Substitutions in a minibinder against a DUF4242 domain protein

A tyrosine near the end of a helix marks this site on a DUF4242 domain-containing protein from Chloroflexota, with a phenylalanine and an arginine on a neighboring helix. All structures and binding effects described here were inferred by computation, not observed.

Target sequence: MARFIVVHKAPFTEEELIARAKAAPSYMPEGVSWRCSYCDFASSRHFCEWEAPDEKVLKRVLTFTQTPFETIHRVRRMDAVKAEFEK

Starting binder, 94 residues: KRKFINEFYEKYEDDPAARDIFRYIIQKAQAIASEKNKKKKEIYIKKIKELAEEMSKNRSKEFRKDVIKLVDYIIEDFENGGFSNVKKKEKKKQ

Predicted complex (target, then binder):
């Protein structure tokens, strides 16, 4: 299981993102979940955290859910307050 | 079941028409998830079923079966409240 940041350049509204988040559990395959998002509404760019087995599976999900994206980055989360990487 | 959804994505990955049908189903799922009015929610649930049948009727029987099962699965998840089974159905289990 890996962590990804997906960057979307899209004119999503706050209401649309909430609706997508409420519906997502009903159609996500096993092992794939949208965890949270950091939204820059001024530039229409959204930085979304995902869990998935690998990038190929994540891209397939994003394609089927009609979720356009600019980039996908496999990442590790570092907690600066605790000064440690999350596992 | 999430395994079925995995299989659906893998099976139809290279089928643009299947992805288009899935897009419409997801749009209705979003509407259902956001709707507070019970009457409207019931209408959206009925429409998603009708959409699945209409869009798949000129496709193979295998595809039609898969799409109907997908929709049933999505609707069931909404009725089970994707958050928990807090609806107490066992109040007379003694």

The starting binder lay against the target's Tyr27, Phe64 and Arg60, using mainly helices 1, 2 and 4. Each mutant was made from and compared with the reference, the best design up to that point. All substitutions were in the binder.

1. I26H changed an isoleucine in helix 2 that rested against the target's Tyr27 and Thr65. The mutant was predicted to bind worse and was dropped. No reliable complex emerged, perhaps because a polar imidazole ring fitted poorly where an aliphatic side chain had lain.

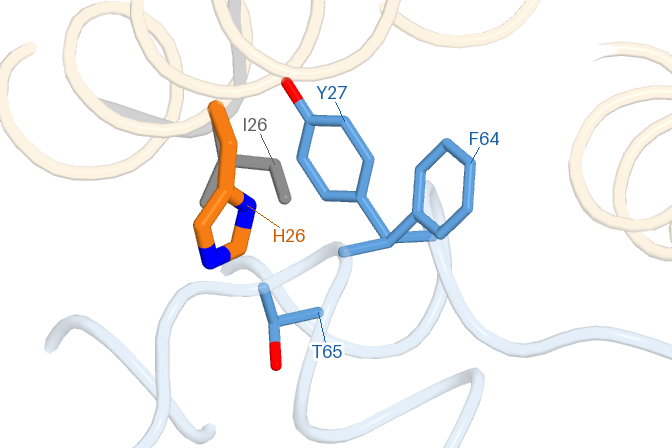
I26H is shown with target Tyr27, Phe64 and Thr65, the old side chain in gray, the new one in orange and target residues in blue. The close-ups each come from a single predicted structure, whose polar contacts are dashed; the text follows the consensus of the predictions, so the two can differ.

2. E13K reversed the charge of a helix 1 glutamate that formed a salt bridge with target Arg60. The calculation disfavored it, so Glu13 stayed. The mutant's placement was uncertain, but a lysine facing an arginine would likely turn attraction into repulsion.

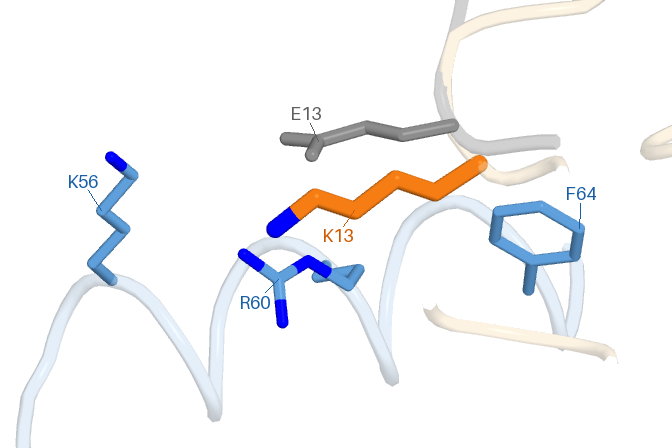
E13K, laid onto the earlier design's pose, is shown with target Lys56, Arg60 and Phe64.

3. R2K+N6T altered the N-terminal loop and helix 1. Arg2 had hydrogen-bonded to the backbone of target Pro25 and touched Glu30, while Asn6 lay on Pro29. A better predicted binder, this mutant became the reference. Lys2 kept the arginine's contacts and also bonded to the target's Met28 backbone, and Thr6 bonded to the Glu30 backbone. Both residues may have helped anchor this target loop, though neither was tested alone.

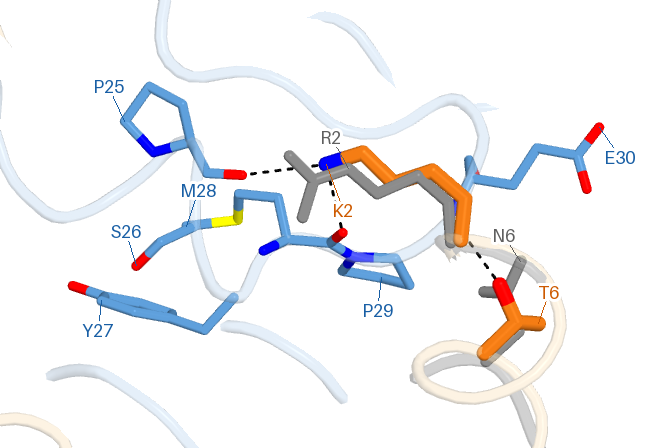
R2K+N6T is shown with the target stretch from Pro25 to Glu30.

4. F8H replaced a helix 1 phenylalanine that by now only grazed target Phe64. It was predicted to be strongly deleterious and was discarded. The complex could not be modelled with confidence. So faint a contact hardly explains the result; Phe8 may instead have supported the binder's own fold.

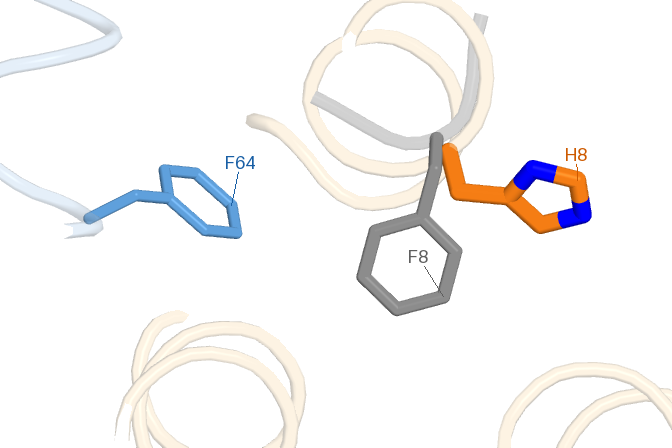
F8H, laid onto the earlier design's pose, is shown with target Phe64.

5. Q94Y changed the binder's last residue, which had no lasting contact with the target. The substitution was predicted to be neutral and was not kept. Tyrosine found no partner either, as might be expected at a loose chain end.

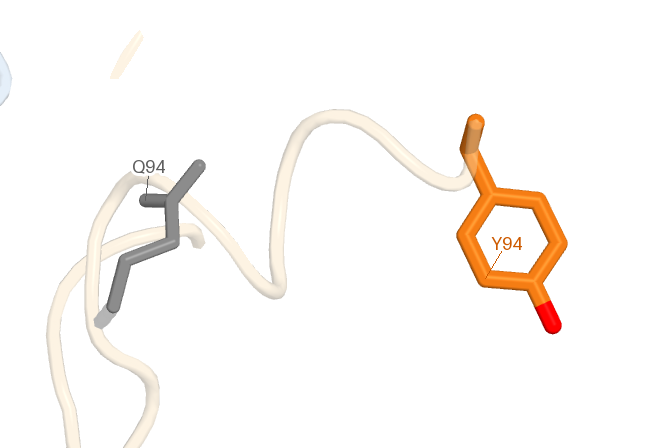
Q94Y is shown with the old binder laid onto the new pose and no target residue near enough to draw.

6. G81R added a side chain in helix 4, where glycine had made no consistent target contact. The calculation favored the mutant, making it the reference. Arg81 lay against target Pro25 and hydrogen-bonded to Ser26 and the Lys22 backbone. Elsewhere, binder Gln30 and Asp77 gained hydrogen bonds to target Tyr27 and Ser26, respectively, and binder Ile5 reached target Met28. Arginine's length and hydrogen-bond donors probably let it extend the interface.

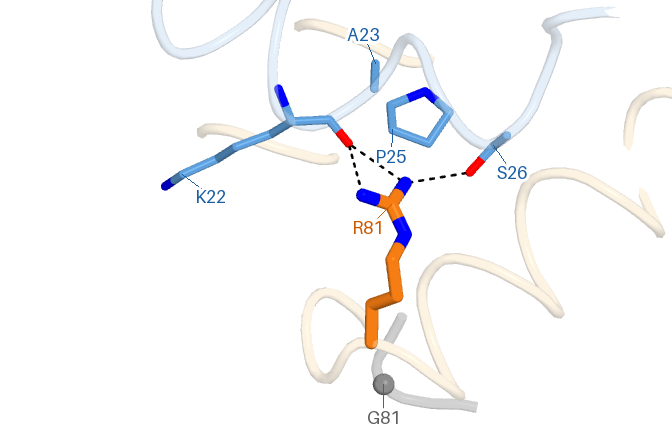
G81R is shown with target Lys22, Ala23, Pro25 and Ser26.

7. I5H+E10D+Y12F+F22L spanned helices 1 and 2. Ile5 had packed against target Tyr27, Met28 and Pro29, and Glu10 had brushed Arg60. Tyr12 and Phe22 both touched target Phe64, with Phe22 also meeting Tyr27. The mutant was a far poorer predicted binder and was abandoned. It yielded no dependable pose. Disturbed hydrophobic packing at positions 5 and 22 was a plausible cause, but the substitutions could not be separated.

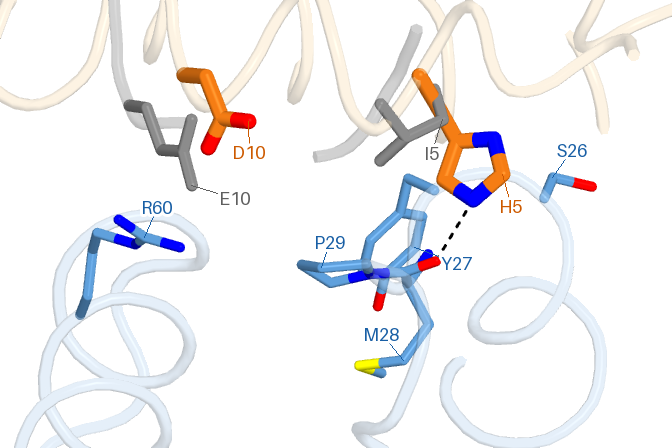
I5H and E10D are shown with target Ser26 through Pro29 and Arg60.

8. Y12M exchanged the helix 1 tyrosine that leaned on target Phe64. This was predicted to improve binding and was carried forward. Met12 held that contact, binder Glu13 joined it, and binder Arg23 bonded to the target backbone at Thr63 and Phe64. Meanwhile, binder Phe8 left Phe64, and Asp77 and Arg81 lost their bonds to target Ser26. Flexible methionine may have let its neighbors settle more closely around the ring.

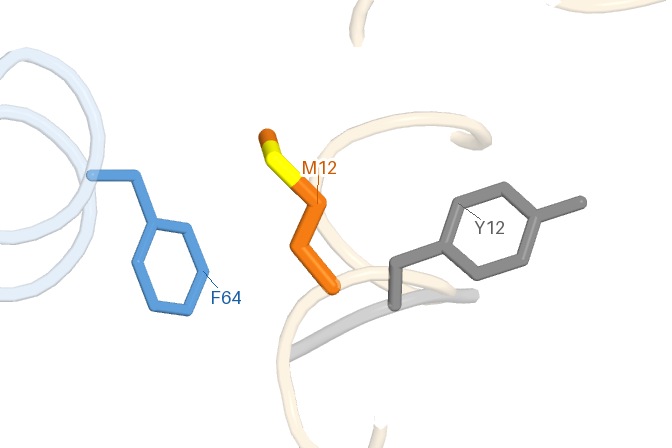
Y12M is shown with target Phe64.

9. K92A shortened a lysine late in helix 4 that did not engage the target. Predicted binding was essentially unchanged, and the reference stood. Ala92 also stayed clear of the target. Binder Asp77 and Arg81 regained their bonds to target Ser26, which suggested that these bonds alone mattered little.

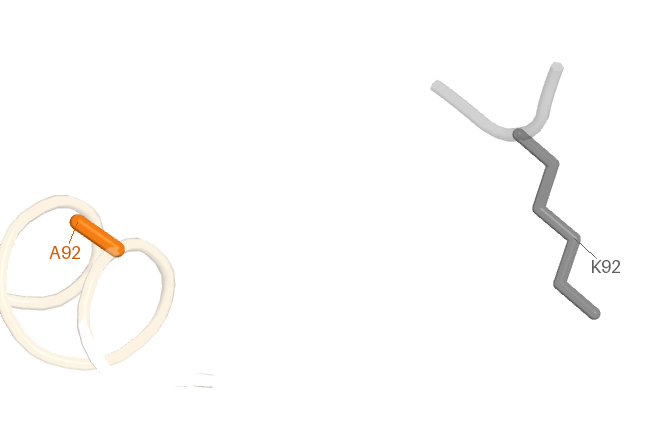
K92A is shown with the old binder laid onto the new pose and no target residue within drawing range.

10. R81L replaced the helix 4 arginine that bonded to the target's Lys22 backbone and covered Pro25. It was predicted to impair binding, so arginine remained. Leu81 only skimmed Lys22. Binder Ile74 gained contact with target Tyr27, but Ile5 and Phe78 lost target Met28 and Ser26, respectively. The position apparently called for reach and hydrogen bonding, which leucine could not supply.

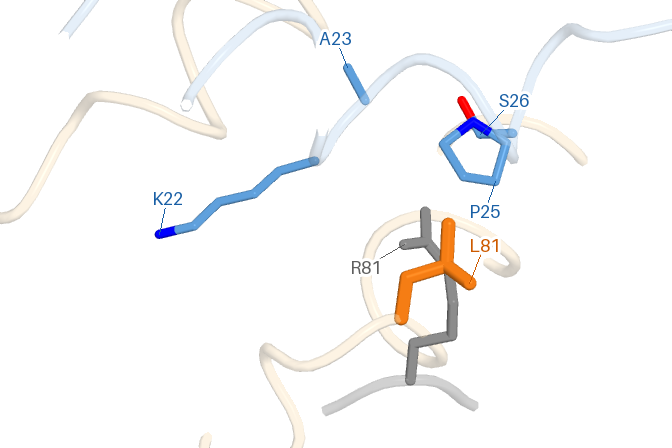
R81L is shown with target Lys22, Ala23, Pro25 and Ser26.

11. K1D+E10D+Y24F changed residues in the N-terminal loop, helix 1 and helix 2, none of them then in regular contact with the target. The combination was predicted to be beneficial and became the reference. Asp10 formed a salt bridge with target Arg60, while Asp1 and Phe24 remained off the interface. Binder Thr6 took over target Pro29 from Ile5, and the bonds to target Ser26 returned. The salt bridge was a likely contributor, although E10D was never tested alone and had also appeared in mutant 7.

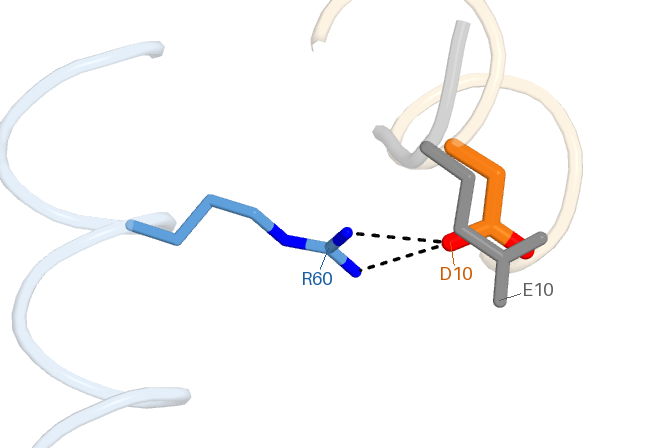
E10D is shown with target Arg60.

12. A33E+Y73L altered Ala33 in helix 2, which touched target Lys22, and Tyr73 in helix 4, which just reached target Ser26. The pair was disfavored by the calculation and set aside. Glu33 contacted target Ala19 and Lys22 without forming a salt bridge, and Leu73 remained marginal. The binder shifted, with Lys2, Ile5 and Phe22 losing target Glu30, Met28 and Phe64, respectively. Either the larger glutamate or the missing aromatic ring could have unsettled the fit.

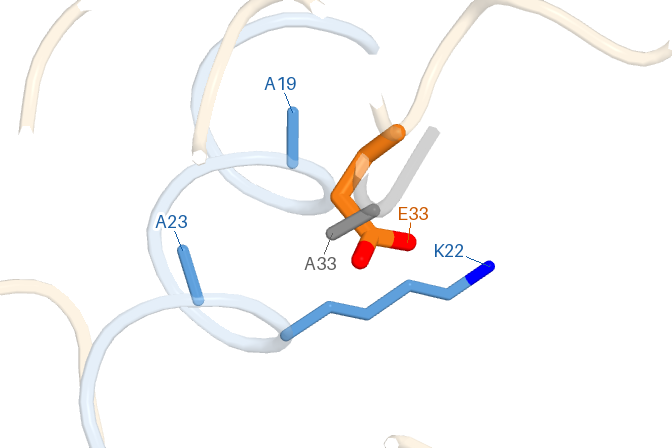
A33E is shown with target Ala19, Lys22 and Ala23.

13. R23L+I26V+A29L+E50S mainly reworked helix 2. Arg23 had bonded to the target's Thr63 and Phe64 backbone and touched Gln66, Ile26 lay on Tyr27 and Thr65, and Ala29 grazed Ala23. Glu50, in helix 3, had no target partner. Predicted to bind better, the mutant was adopted as the reference. Leu23 packed against target Thr65 and Gln66, Val26 preserved the isoleucine's contacts, and Leu29 covered target Ala23 and Tyr27. Ser50 remained uninvolved, and binder Phe78 gained a backbone hydrogen bond with target Ser26. Taken together, the new nonpolar packing may have outweighed the arginine's lost bonds.

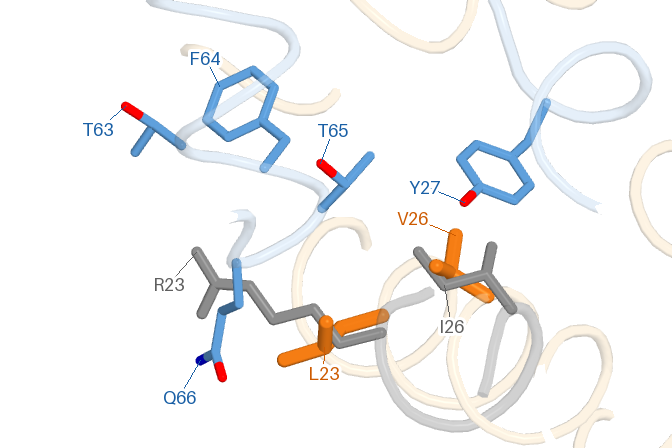
R23L and I26V are shown with target Tyr27 and Thr63 through Gln66.

14. I5M+M12E+E13A+L29E involved interface residues in helices 1 and 2. Ile5 had touched target Tyr27, Met12 lay on Phe64, Glu13 paired with Arg60, and Leu29 met Ala23 and Tyr27. The calculation strongly disfavored this mutant, and it went no further. No trustworthy pose was found. Placing carboxylates against aromatic surfaces while removing a salt bridge was probably costly, though the share of each substitution was unknown.

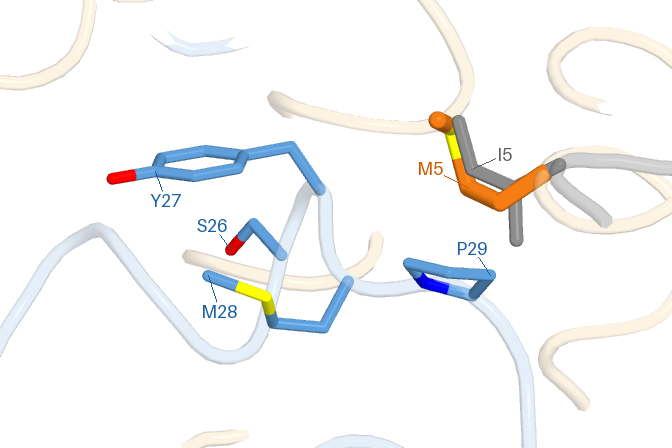
I5M is shown with target Ser26, Tyr27, Met28 and Pro29.

15. R19K+V26I+Q30E made conservative changes along helix 2. Arg19 had rested on target Phe64 and Val26 on Tyr27 and Thr65, while Gln30 touched Arg20 and hydrogen-bonded to Tyr27. The result was a poorer predicted binder, leaving the reference in place. Each new residue kept its predecessor's contacts, but binder Phe22 lost target Phe64 and Thr65. A subtle packing change may have been responsible; the contacts did not single out a substitution.

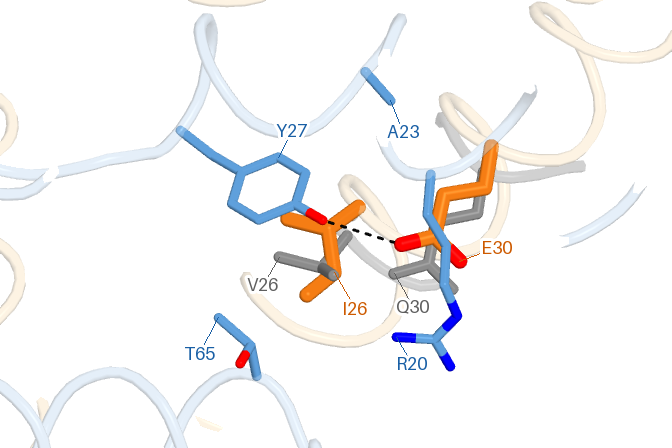
Q30E and V26I are shown with target Arg20, Ala23, Tyr27 and Thr65.

16. K2A+Y9F+L29I touched the N-terminal loop and helices 1 and 2. Lys2 had bonded to the target backbone at Pro25 and Met28. Tyr9 bonded to the Tyr27 backbone amid Pro29, Val61 and Phe64, and Leu29 lay on Ala23 and Tyr27. The set was predicted to be deleterious and was not retained. Ala2 kept only target Glu30, and Ile29 only Ala23. Phe9 held its packing and gained a backbone bond with target Arg60 but, lacking a hydroxyl, lost the bond to Tyr27. These combined losses along the target's Pro25–Met28 stretch probably outweighed the gains.

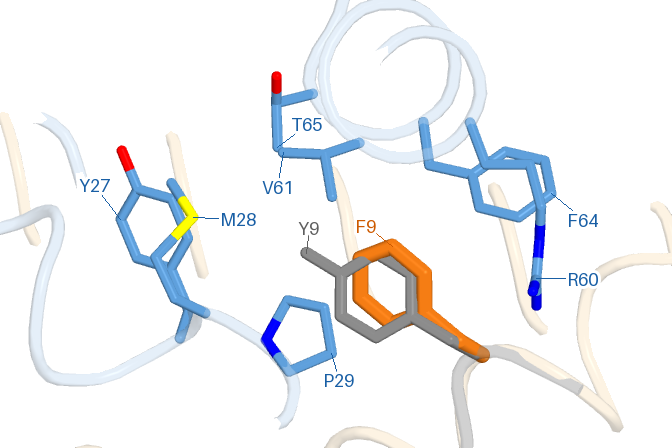
Y9F is shown with target Tyr27, Pro29, Arg60, Val61 and Phe64.

The best design overall was mutant 13, which carried K1D+R2K+N6T+E10D+Y12M+R23L+Y24F+I26V+A29L+E50S+G81R. It was a far better predicted binder than the starting design, with a confidently modelled interface.

Final binder: DKKFITEFYDKMEDDPAARDIFLFIVQKLQAIASEKNKKKKEIYIKKIKSLAEEMSKNRSKEFRKDVIKLVDYIIEDFENRGFSNVKKKEKKKQ

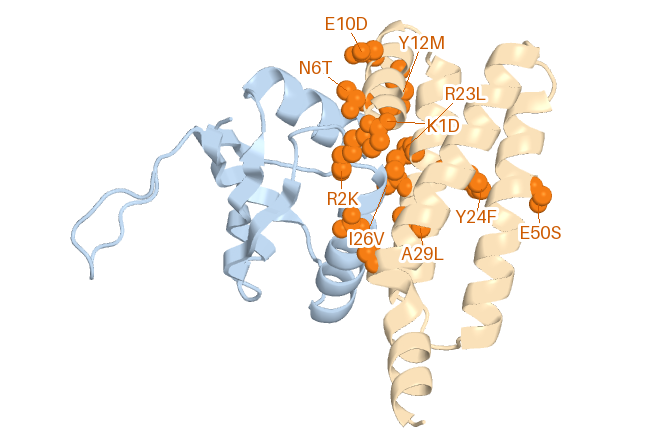
The whole final complex is shown with the target in pale blue, the binder in pale orange and side chains that differ from the start as orange spheres.

For this target, the predictions favored nonpolar cover over Tyr27, Phe64 and Thr65, supplied by binder Ile5, Met12, Phe22, Leu23, Val26 and Leu29. Around that patch they favored hydrogen-bond donors directed at the target backbone, from binder Lys2, Thr6 and Tyr9, along with Gln30 bonding to target Tyr27. Acidic residues at binder positions 10 and 13 suited target Arg60, and a long, polar arginine at position 81 suited the edge by target Pro25. Many of these preferences rested on combined substitutions and were therefore tentative.

The clearest things to avoid, according to the predictions, were histidine at binder position 8 or 26, lysine at 13, and leucine or glycine at 81. Mutants that put polar or charged groups into the nonpolar patch were disfavored, and the substitutions tried at the binder's C-terminal end offered no predicted gain.